# Shaping a nanobody against an acyl dehydratase

A tyrosine just beyond the target's first helix lies at the heart of this binding site. The target is an acyl dehydratase from Pseudomonadota, and the binder is a nanobody. Every effect described here rests on a structure prediction model's score for the interface, so both structures and outcomes are computed, not measured.

Target: MATLEEIYHTCLYWDELEVGTEFSTAGRTITEADVVGFAGLTADFNRAHVDEEFAQQGPFGKRIAHGLLVASISVGLATRSMVHQLIETTQIAVMENTIKFVKPTLIGDTIHVDISVIEKRETSNPKRGVTIFRRLTKNQKGETLIDSRVVYLMKTRSITECLS

Starting nanobody: QVQLQESGGGLVQPGGSLTLSCAASGYTSDIGVMGWFRQAPGKENEGVAAIYKYVNRKTYADSVKGRFTISRDNAKDTVYLRMNSLKPEDTAIYYCASIDQENVRRREFEYWGQGTQVTVSS

The predicted pose of the binder on its target:
Amino acid sequence: MATLEEIYHTCLYWDELEVGTEFSTAGRTITEADVVGFAGLTADFNRAHVDEEFAQQGPFGKRIAHGLLVASISVGLATRSMVHQLIETTQIAVMENTIKFVKPTLIGDTIHVDISVIEKRETSNPKRGVTIFRRLTKNQKGETLIDSRVVYLMKTRSITECLS
Amino acid sequence: QVQLQESGGGLVQPGGSLTLSCAASGYTSDIGVMGWFRQAPGKENEGVAAIYKYVNRKTYADSVKGRFTISRDNAKDTVYLRMNSLKPEDTAIYYCASIDQENVRRREFEYWGQGTQVTVSS
Repeated sequence: MATLEEIYHTCLYWDELEVGTEFSTAGRTITEADVVGFAGLTADFNRAHVDEEFAQQGPFGKRIAHGLLVASISVGLATRSMVHQLIETTQIAVMENTIKFVKPTLIGDTIHVDISVIEKRETSNPKRGVTIFRRLTKNQKGETLIDSRVVYLMKTRSITECLS
Repeated sequence: QVQLQESGGGLVQPGGSLTLSCAASGYTSDIGVMGWFRQAPGKENEGVAAIYKYVNRKTYADSVKGRFTISRDNAKDTVYLRMNSLKPEDTAIYYCASIDQENVRRREFEYWGQGTQVTVSS
């Protein structure tokens, strides 16, 4: 008799991702509390992030969020996506994350991340493969704020064990 | 916040075919996996088939492989179960169910339809 386990698997292997696969994350509003907390956590008190009087005289007319705060939140959003949840036990390592800051993020912006598989590579070990994701962090107007490339090392299907 | 409505059940002869539909409404963009389950009188609920969003994965219980086909029409938020070569053992109430994208690791389907009866009479 069939069980839930027979029809429902909670992991994805390198072989099952296709170049051109696209998916998106939920939205997340960037708040003043996020910016203040990140400044305190990291000691990045650059006046553009923490001094509204200073920022009003600057190129953006108001305080902006730290680029790395927004990049960090973007990673968090990505990990909650279906694809990343299913590869949680089949990923071996994140090898590289290349981050380009395209536009500032303002307090109050709602961001989400559009993710695509842009490249797959075999390795000398047939039990492992490389997947490259492109992550585009976008605001409520559809503008790209961050453009990043993330290189994952993953298990291939020849390793059939799937951890629950 | 997802509602599922099955249709397409009925009475069919052994060897016949039937197609079930499951229309999703509400927060359908949240759906990650949809599946079909069935329960015969006095028996435990069992998985029949599942289809995953974003990836090319469809799964089937061994008892239905080669006879049943699951498919999805994303434009209509509808999942289908085409059942061929039906046997009396396939008689059951068939339920559509879904898991939201954020919960795909939990191994519990969150939303369930009301069910549709399939009877394979001899």

Numbering is sequential along each chain and follows no antibody scheme. All replacements are in the nanobody, and each mutant is built on and compared with the running best.

## 1. Y52E

Problem: In CDR2, Y52 rests against target Y8 and M82 and hydrogen-bonds to the backbone of target H9. What does glutamate do here?

Solution: The mutant ranks lower. E52 retains only the M82 contact. A shorter, charged side chain probably suits these largely nonpolar surroundings poorly.

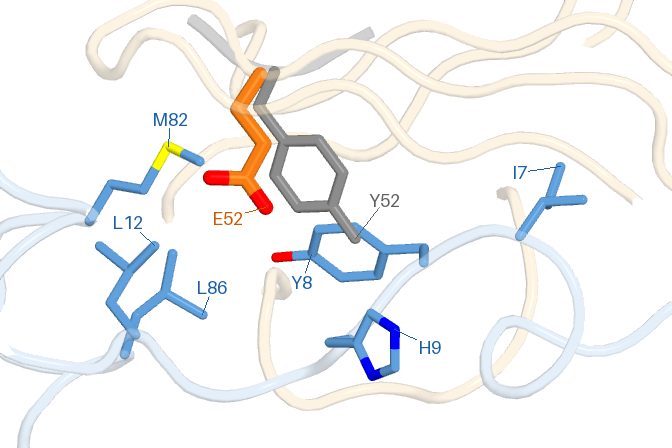
Y52E is shown near target Y8, H9 and M82, with the old side chain gray, the new one orange and target residues blue. In every panel, a dashed line is a polar contact in that particular model; the text goes by what most predictions agree on, which may be fewer bonds.

## 2. V55I

Problem: V55 in CDR2 touches target L12. How does the slightly larger isoleucine fare?

Solution: It is predicted to improve binding, and the mutant becomes the running best. I55 still meets L12, while binder R57 no longer does. No new partner explains the gain, though the extra carbon may fit the leucine more snugly.

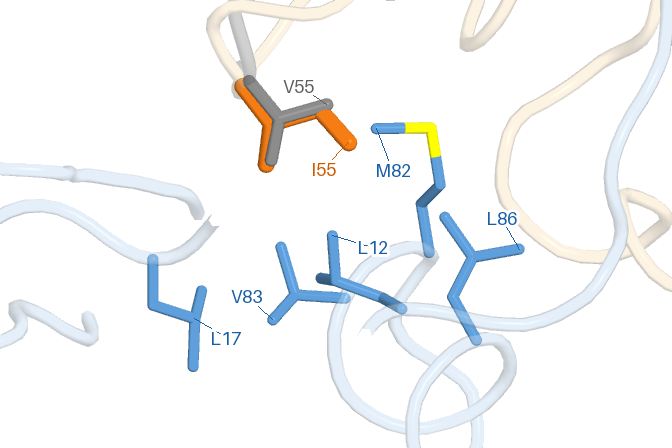
V55I is shown with target L12, M82 and V83.

## 3. R107G and E108L

Problem: In CDR3, R107 hydrogen-bonds to target T10, and E108 grazes target L4. What follows from removing both charges?

Solution: The ranking is essentially unchanged, and the running best stays. G107 only brushes target L4 and Y8, and L108 finds no lasting partner. Both positions seem peripheral.

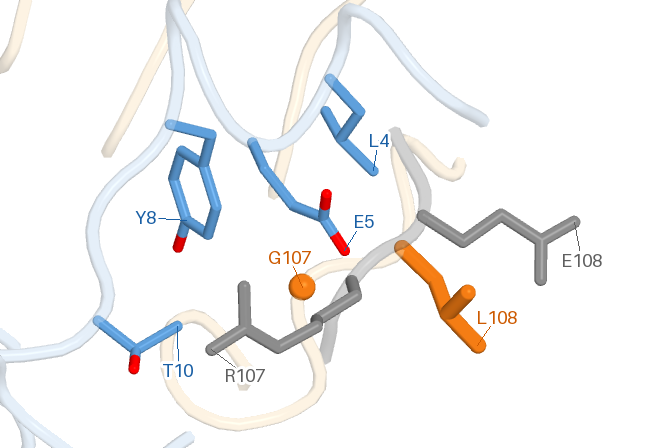
R107G and E108L are shown with target L4, Y8 and T10.

## 4. Y52F

Problem: Y52 now lies against target Y8 and L86 and bonds to the target's H9 backbone. What happens when it loses just its hydroxyl?

Solution: The replacement is predicted to weaken binding. F52 contacts target Y8, M82 and L86 but cannot make the hydrogen bond. The ring alone is apparently not enough.

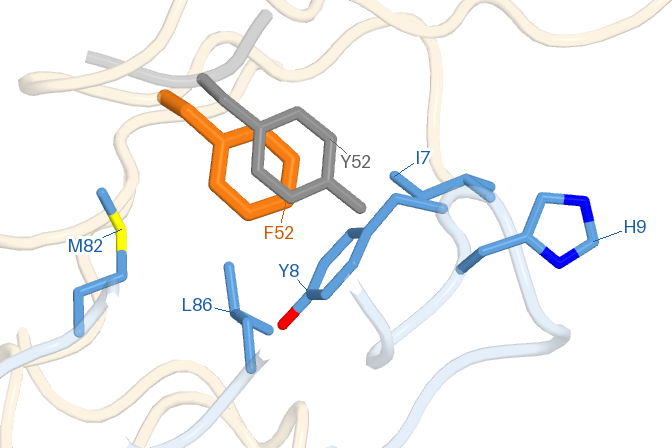
Y52F is shown with target Y8, H9, M82 and L86.

## 5. Y52R and R106P

Problem: Y52 touches target Y8, L86 and the H9 backbone, while R106 in CDR3 just reaches target Y8. What do arginine and proline do in their places?

Solution: The mutant ranks far lower, and the model cannot place it with confidence. A charge among nonpolar residues or a stiffened CDR3 could be responsible.

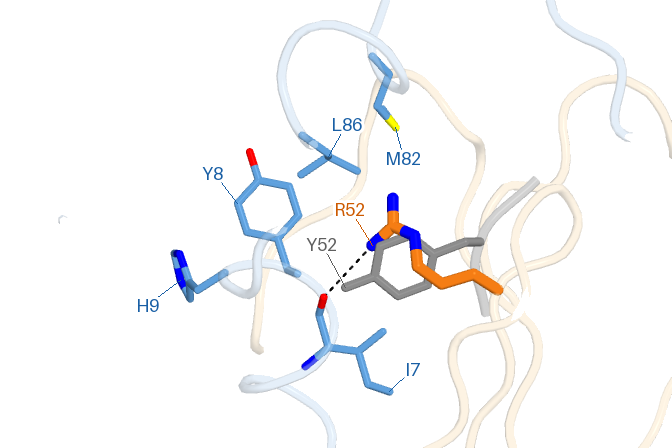
Y52R is shown with target Y8, H9 and L86.

## 6. A50Y and N103T

Problem: A50 in CDR2 sits against target I7, and N103 in CDR3 grazes target Q85. How do tyrosine and threonine compare?

Solution: By the score, the pair is far inferior. Y50 reaches target L4 and I7, while T103 remains marginal. Binder F37 loses I7, and binder R57 loses its bond to the target's H9 backbone. The large ring may crowd the helix, although neither replacement is tested alone.

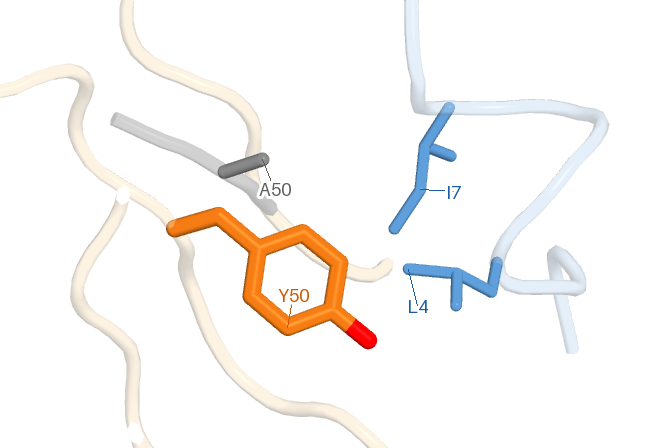
A50Y is shown with target L4 and I7.

## 7. T59V

Problem: T59 in CDR2 touches target I7 and hydrogen-bonds to its backbone. What is the effect of valine, similar in shape but nonpolar?

Solution: Valine is predicted to impair binding. V59 contacts target I7 and H9, but the hydrogen bond is gone, as is binder F37's contact with I7. The hydroxyl probably helps seat the end of the helix.

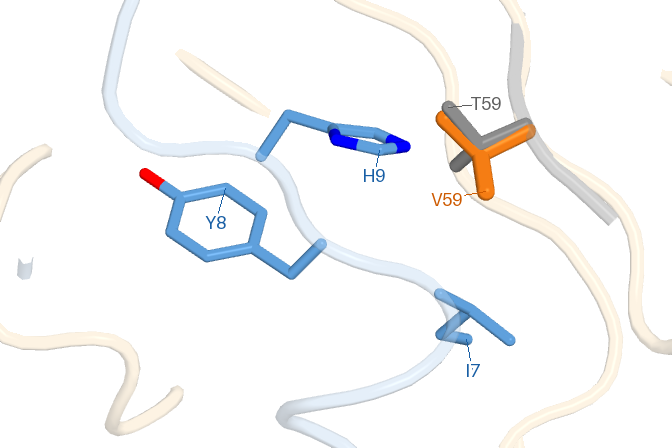
T59V is shown with target I7, Y8 and H9.

## 8. Y52F and R57N

Problem: Y52 meets target Y8, L86 and the H9 backbone. R57, also in CDR2, bonds to the backbone of target H9 and C11 and forms a salt bridge with target E16. How does changing both play out?

Solution: This mutant is predicted to weaken binding greatly. F52 shifts onto target I7, T10, M82 and L86, and N57 hardly reaches target T10 and L12. All their former polar links vanish. Y52F alone costs less, which suggests that losing the arginine adds to the damage.

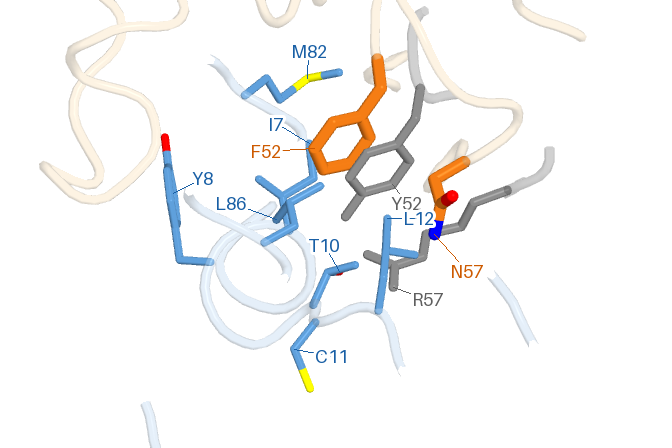
Y52F and R57N are shown with target T10, C11, L12 and M82.

## 9. G32Q and I55M

Problem: G32 in CDR1 skims target M82, and I55 leans on target L12. What do longer side chains bring?

Solution: Together they rank far lower. Q32 settles against M82, and M55 extends to target V83 as well as L12. However, binder R57 gives up its bonds to the target's H9 and C11 backbone, while gaining another to H9. Either replacement may push CDR2 out of position.

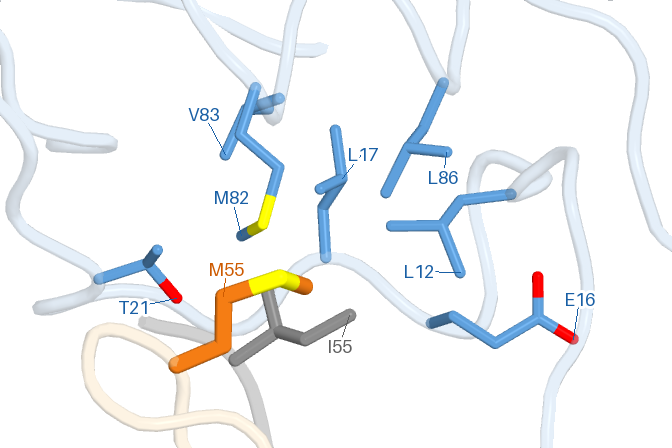
I55M is shown with target L12, M82 and V83.

## 10. E102W and V104Y

Problem: In CDR3, E102 forms a salt bridge with target R80, and its backbone bonds to target Q85. V104 nestles among target M82, Q85 and L86, with a backbone bond to target Y8. How do two aromatic residues perform?

Solution: The pair is predicted to strengthen binding and gives a new running best. W102 trades the salt bridge for contact with target T25, A26 and S81. Y104 touches target Y8, T10, M82 and L86 and bonds to the H9 backbone. Both keep their own backbone bonds. Broader packing may outweigh the lost charge pair, but the credit cannot be divided.

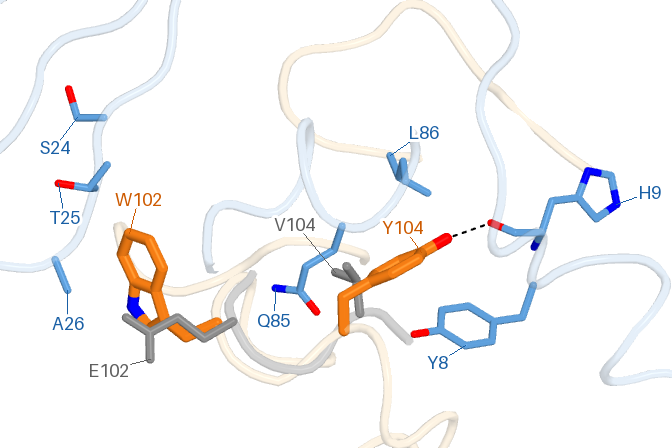
E102W and V104Y are shown with target Y8, H9, T25, A26 and L86.

## 11. Y52R and R105K

Problem: Y52 now bonds to the backbone of target I7 and H9 and touches target M82. R105 in CDR3 pairs with target E88. What do arginine at 52 and lysine at 105 do?

Solution: The result is far inferior by the score, with no reliable arrangement of the complex. Lysine preserves the charge at 105, so Y52R is the likelier cause, though it is not isolated.

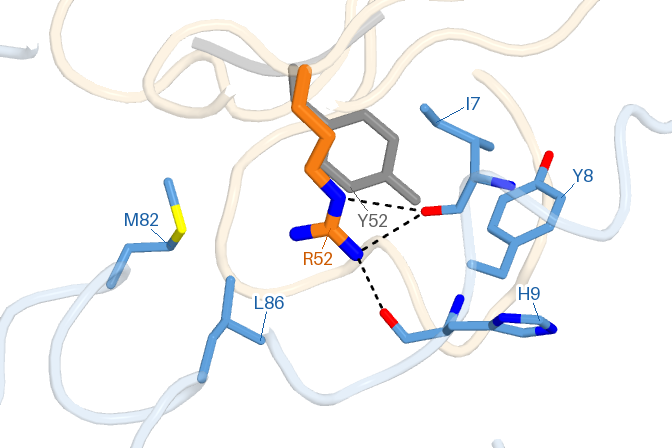
Y52R is shown with target I7, H9 and M82.

## 12. I55L and Y104W

Problem: I55 touches target L12. Y104 contacts target T10, M82 and L86 and hydrogen-bonds to target Y8 and H9. How do the related leucine and tryptophan fare?

Solution: They are predicted to impair binding severely. L55 still meets L12. W104 touches target I7, Y8, M82 and L86 and bonds to target Q85, but loses the bonds to Y8 and H9. Its bulk may displace CDR3, though the leucine could also contribute.

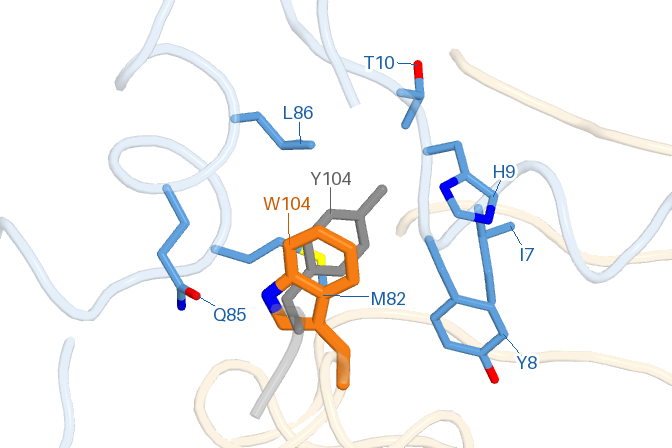
Y104W is shown with target Y8, H9, Q85 and L86.

## 13. N103Y and Y104V

Problem: N103 only brushes target Q85, while Y104 spans target Y8, H9, T10, M82 and L86. What if 103 becomes tyrosine and 104 returns to valine?

Solution: The mutant ranks higher and takes over as the running best. V104 fits against target M82, Q85 and L86, its backbone bonding to both Y8 and Q85. Binder V33 and Y52 regain target Y8, perhaps because valine leaves them room. Y103 hardly touches the target, so the contacts do not reveal its role.

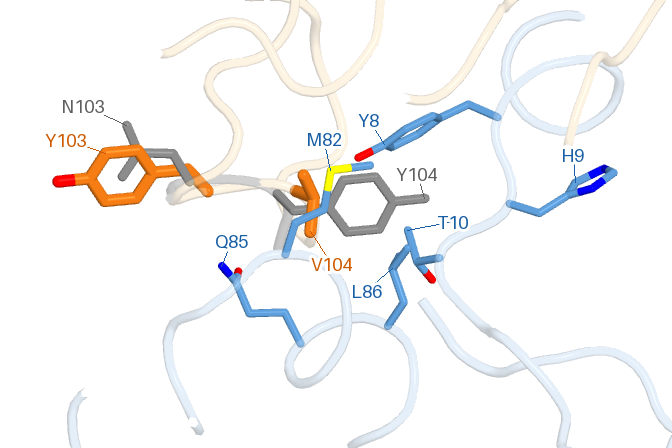
N103Y and Y104V are shown with target Y8, M82, Q85 and L86.

## 14. W102E and R105T

Problem: W102 lies on target T25 and A26. R105 touches target Q85, bonds to the target's T10 backbone and pairs with target E88. What do glutamate and threonine change?

Solution: The mutant is inferior by the score. E102 recovers the salt bridge to target R80 but leaves T25 and A26, and T105 keeps only Q85. The restored bridge apparently cannot offset the combined losses.

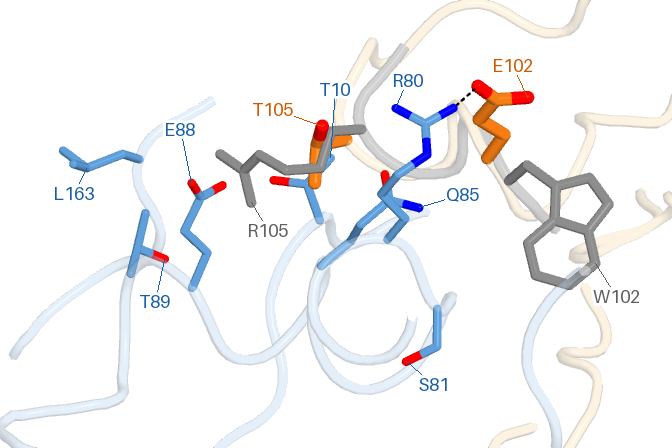
W102E and R105T are shown with target T10, R80, Q85 and E88.

## 15. G32D and Y52R

Problem: G32 grazes target M82. Y52 touches target Y8 and M82 and bonds to the backbone of target I7 and H9. What comes of charging both positions?

Solution: Predicted binding weakens sharply, and the model finds no convincing placement. All mutants carrying Y52R share this outcome, which implicates the arginine, although it always comes with another replacement.

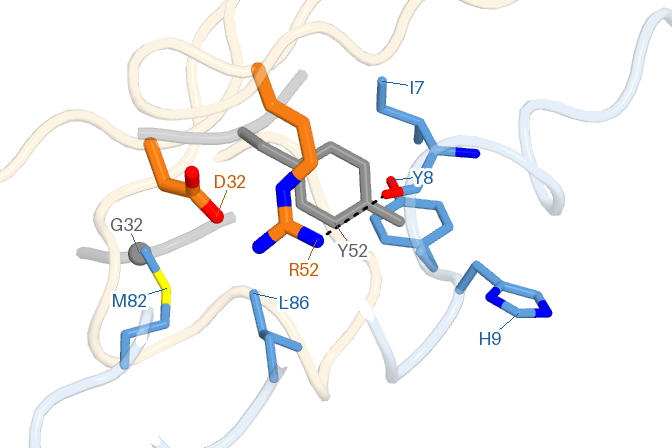
Y52R is shown with target I7, Y8, H9 and M82.

## 16. R57S

Problem: R57 bonds to the backbone of target H9 and C11 and pairs with target E16. What does serine do there?

Solution: This single replacement ranks far lower. S57 makes no stable contact with the target. Like asparagine, it probably lacks the reach and charge to engage the loop and E16 together.

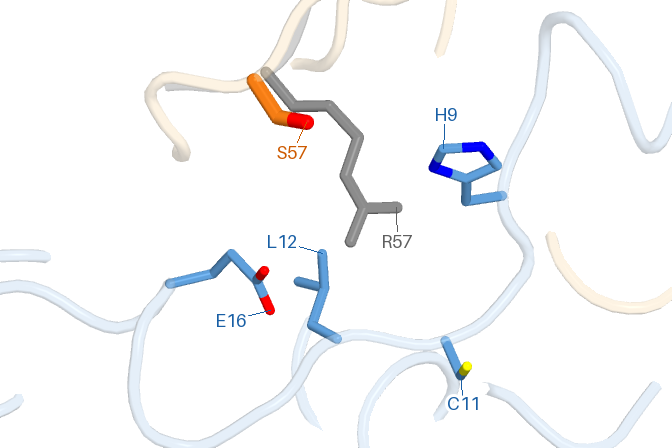
R57S is shown with target H9, C11 and E16.

## The overall best design

Mutant 13 is the best design, carrying V55I, E102W and N103Y. It ranks far higher than the start, and its interface is predicted with confidence.

Final nanobody: QVQLQESGGGLVQPGGSLTLSCAASGYTSDIGVMGWFRQAPGKENEGVAAIYKYINRKTYADSVKGRFTISRDNAKDTVYLRMNSLKPEDTAIYYCASIDQWYVRRREFEYWGQGTQVTVSS

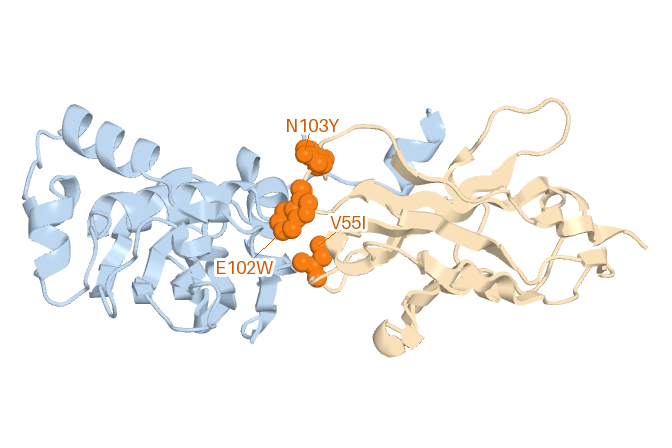
The final complex is shown with the target pale blue, the binder pale orange and the side chains that differ from the start as orange spheres.

## What this target wants

The predictions favor a binder that hydrogen-bonds to the target's backbone from I7 to C11 while surrounding its Y8 and M82 with nonpolar groups. Single replacements give the clearest evidence: binder position 52 needs tyrosine's ring and hydroxyl, 57 a long, positive arginine, and 59 threonine's hydroxyl. At 55, isoleucine is preferred to valine against target L12.

Paired replacements give softer support for tryptophan at binder 102, over target T25 and A26, compact valine at 104 and arginine at 105, facing target E88. Tyrosine at 103 is retained without a clear explanation, while 107 and 108 appear tolerant.

The predictions argue against charge at binder 52, short side chains at 57 and removing the hydroxyl at 52 or 59. Bulk at 32 or 50, methionine or leucine at 55 and tryptophan at 104 are also suspect, although each appears only alongside another replacement.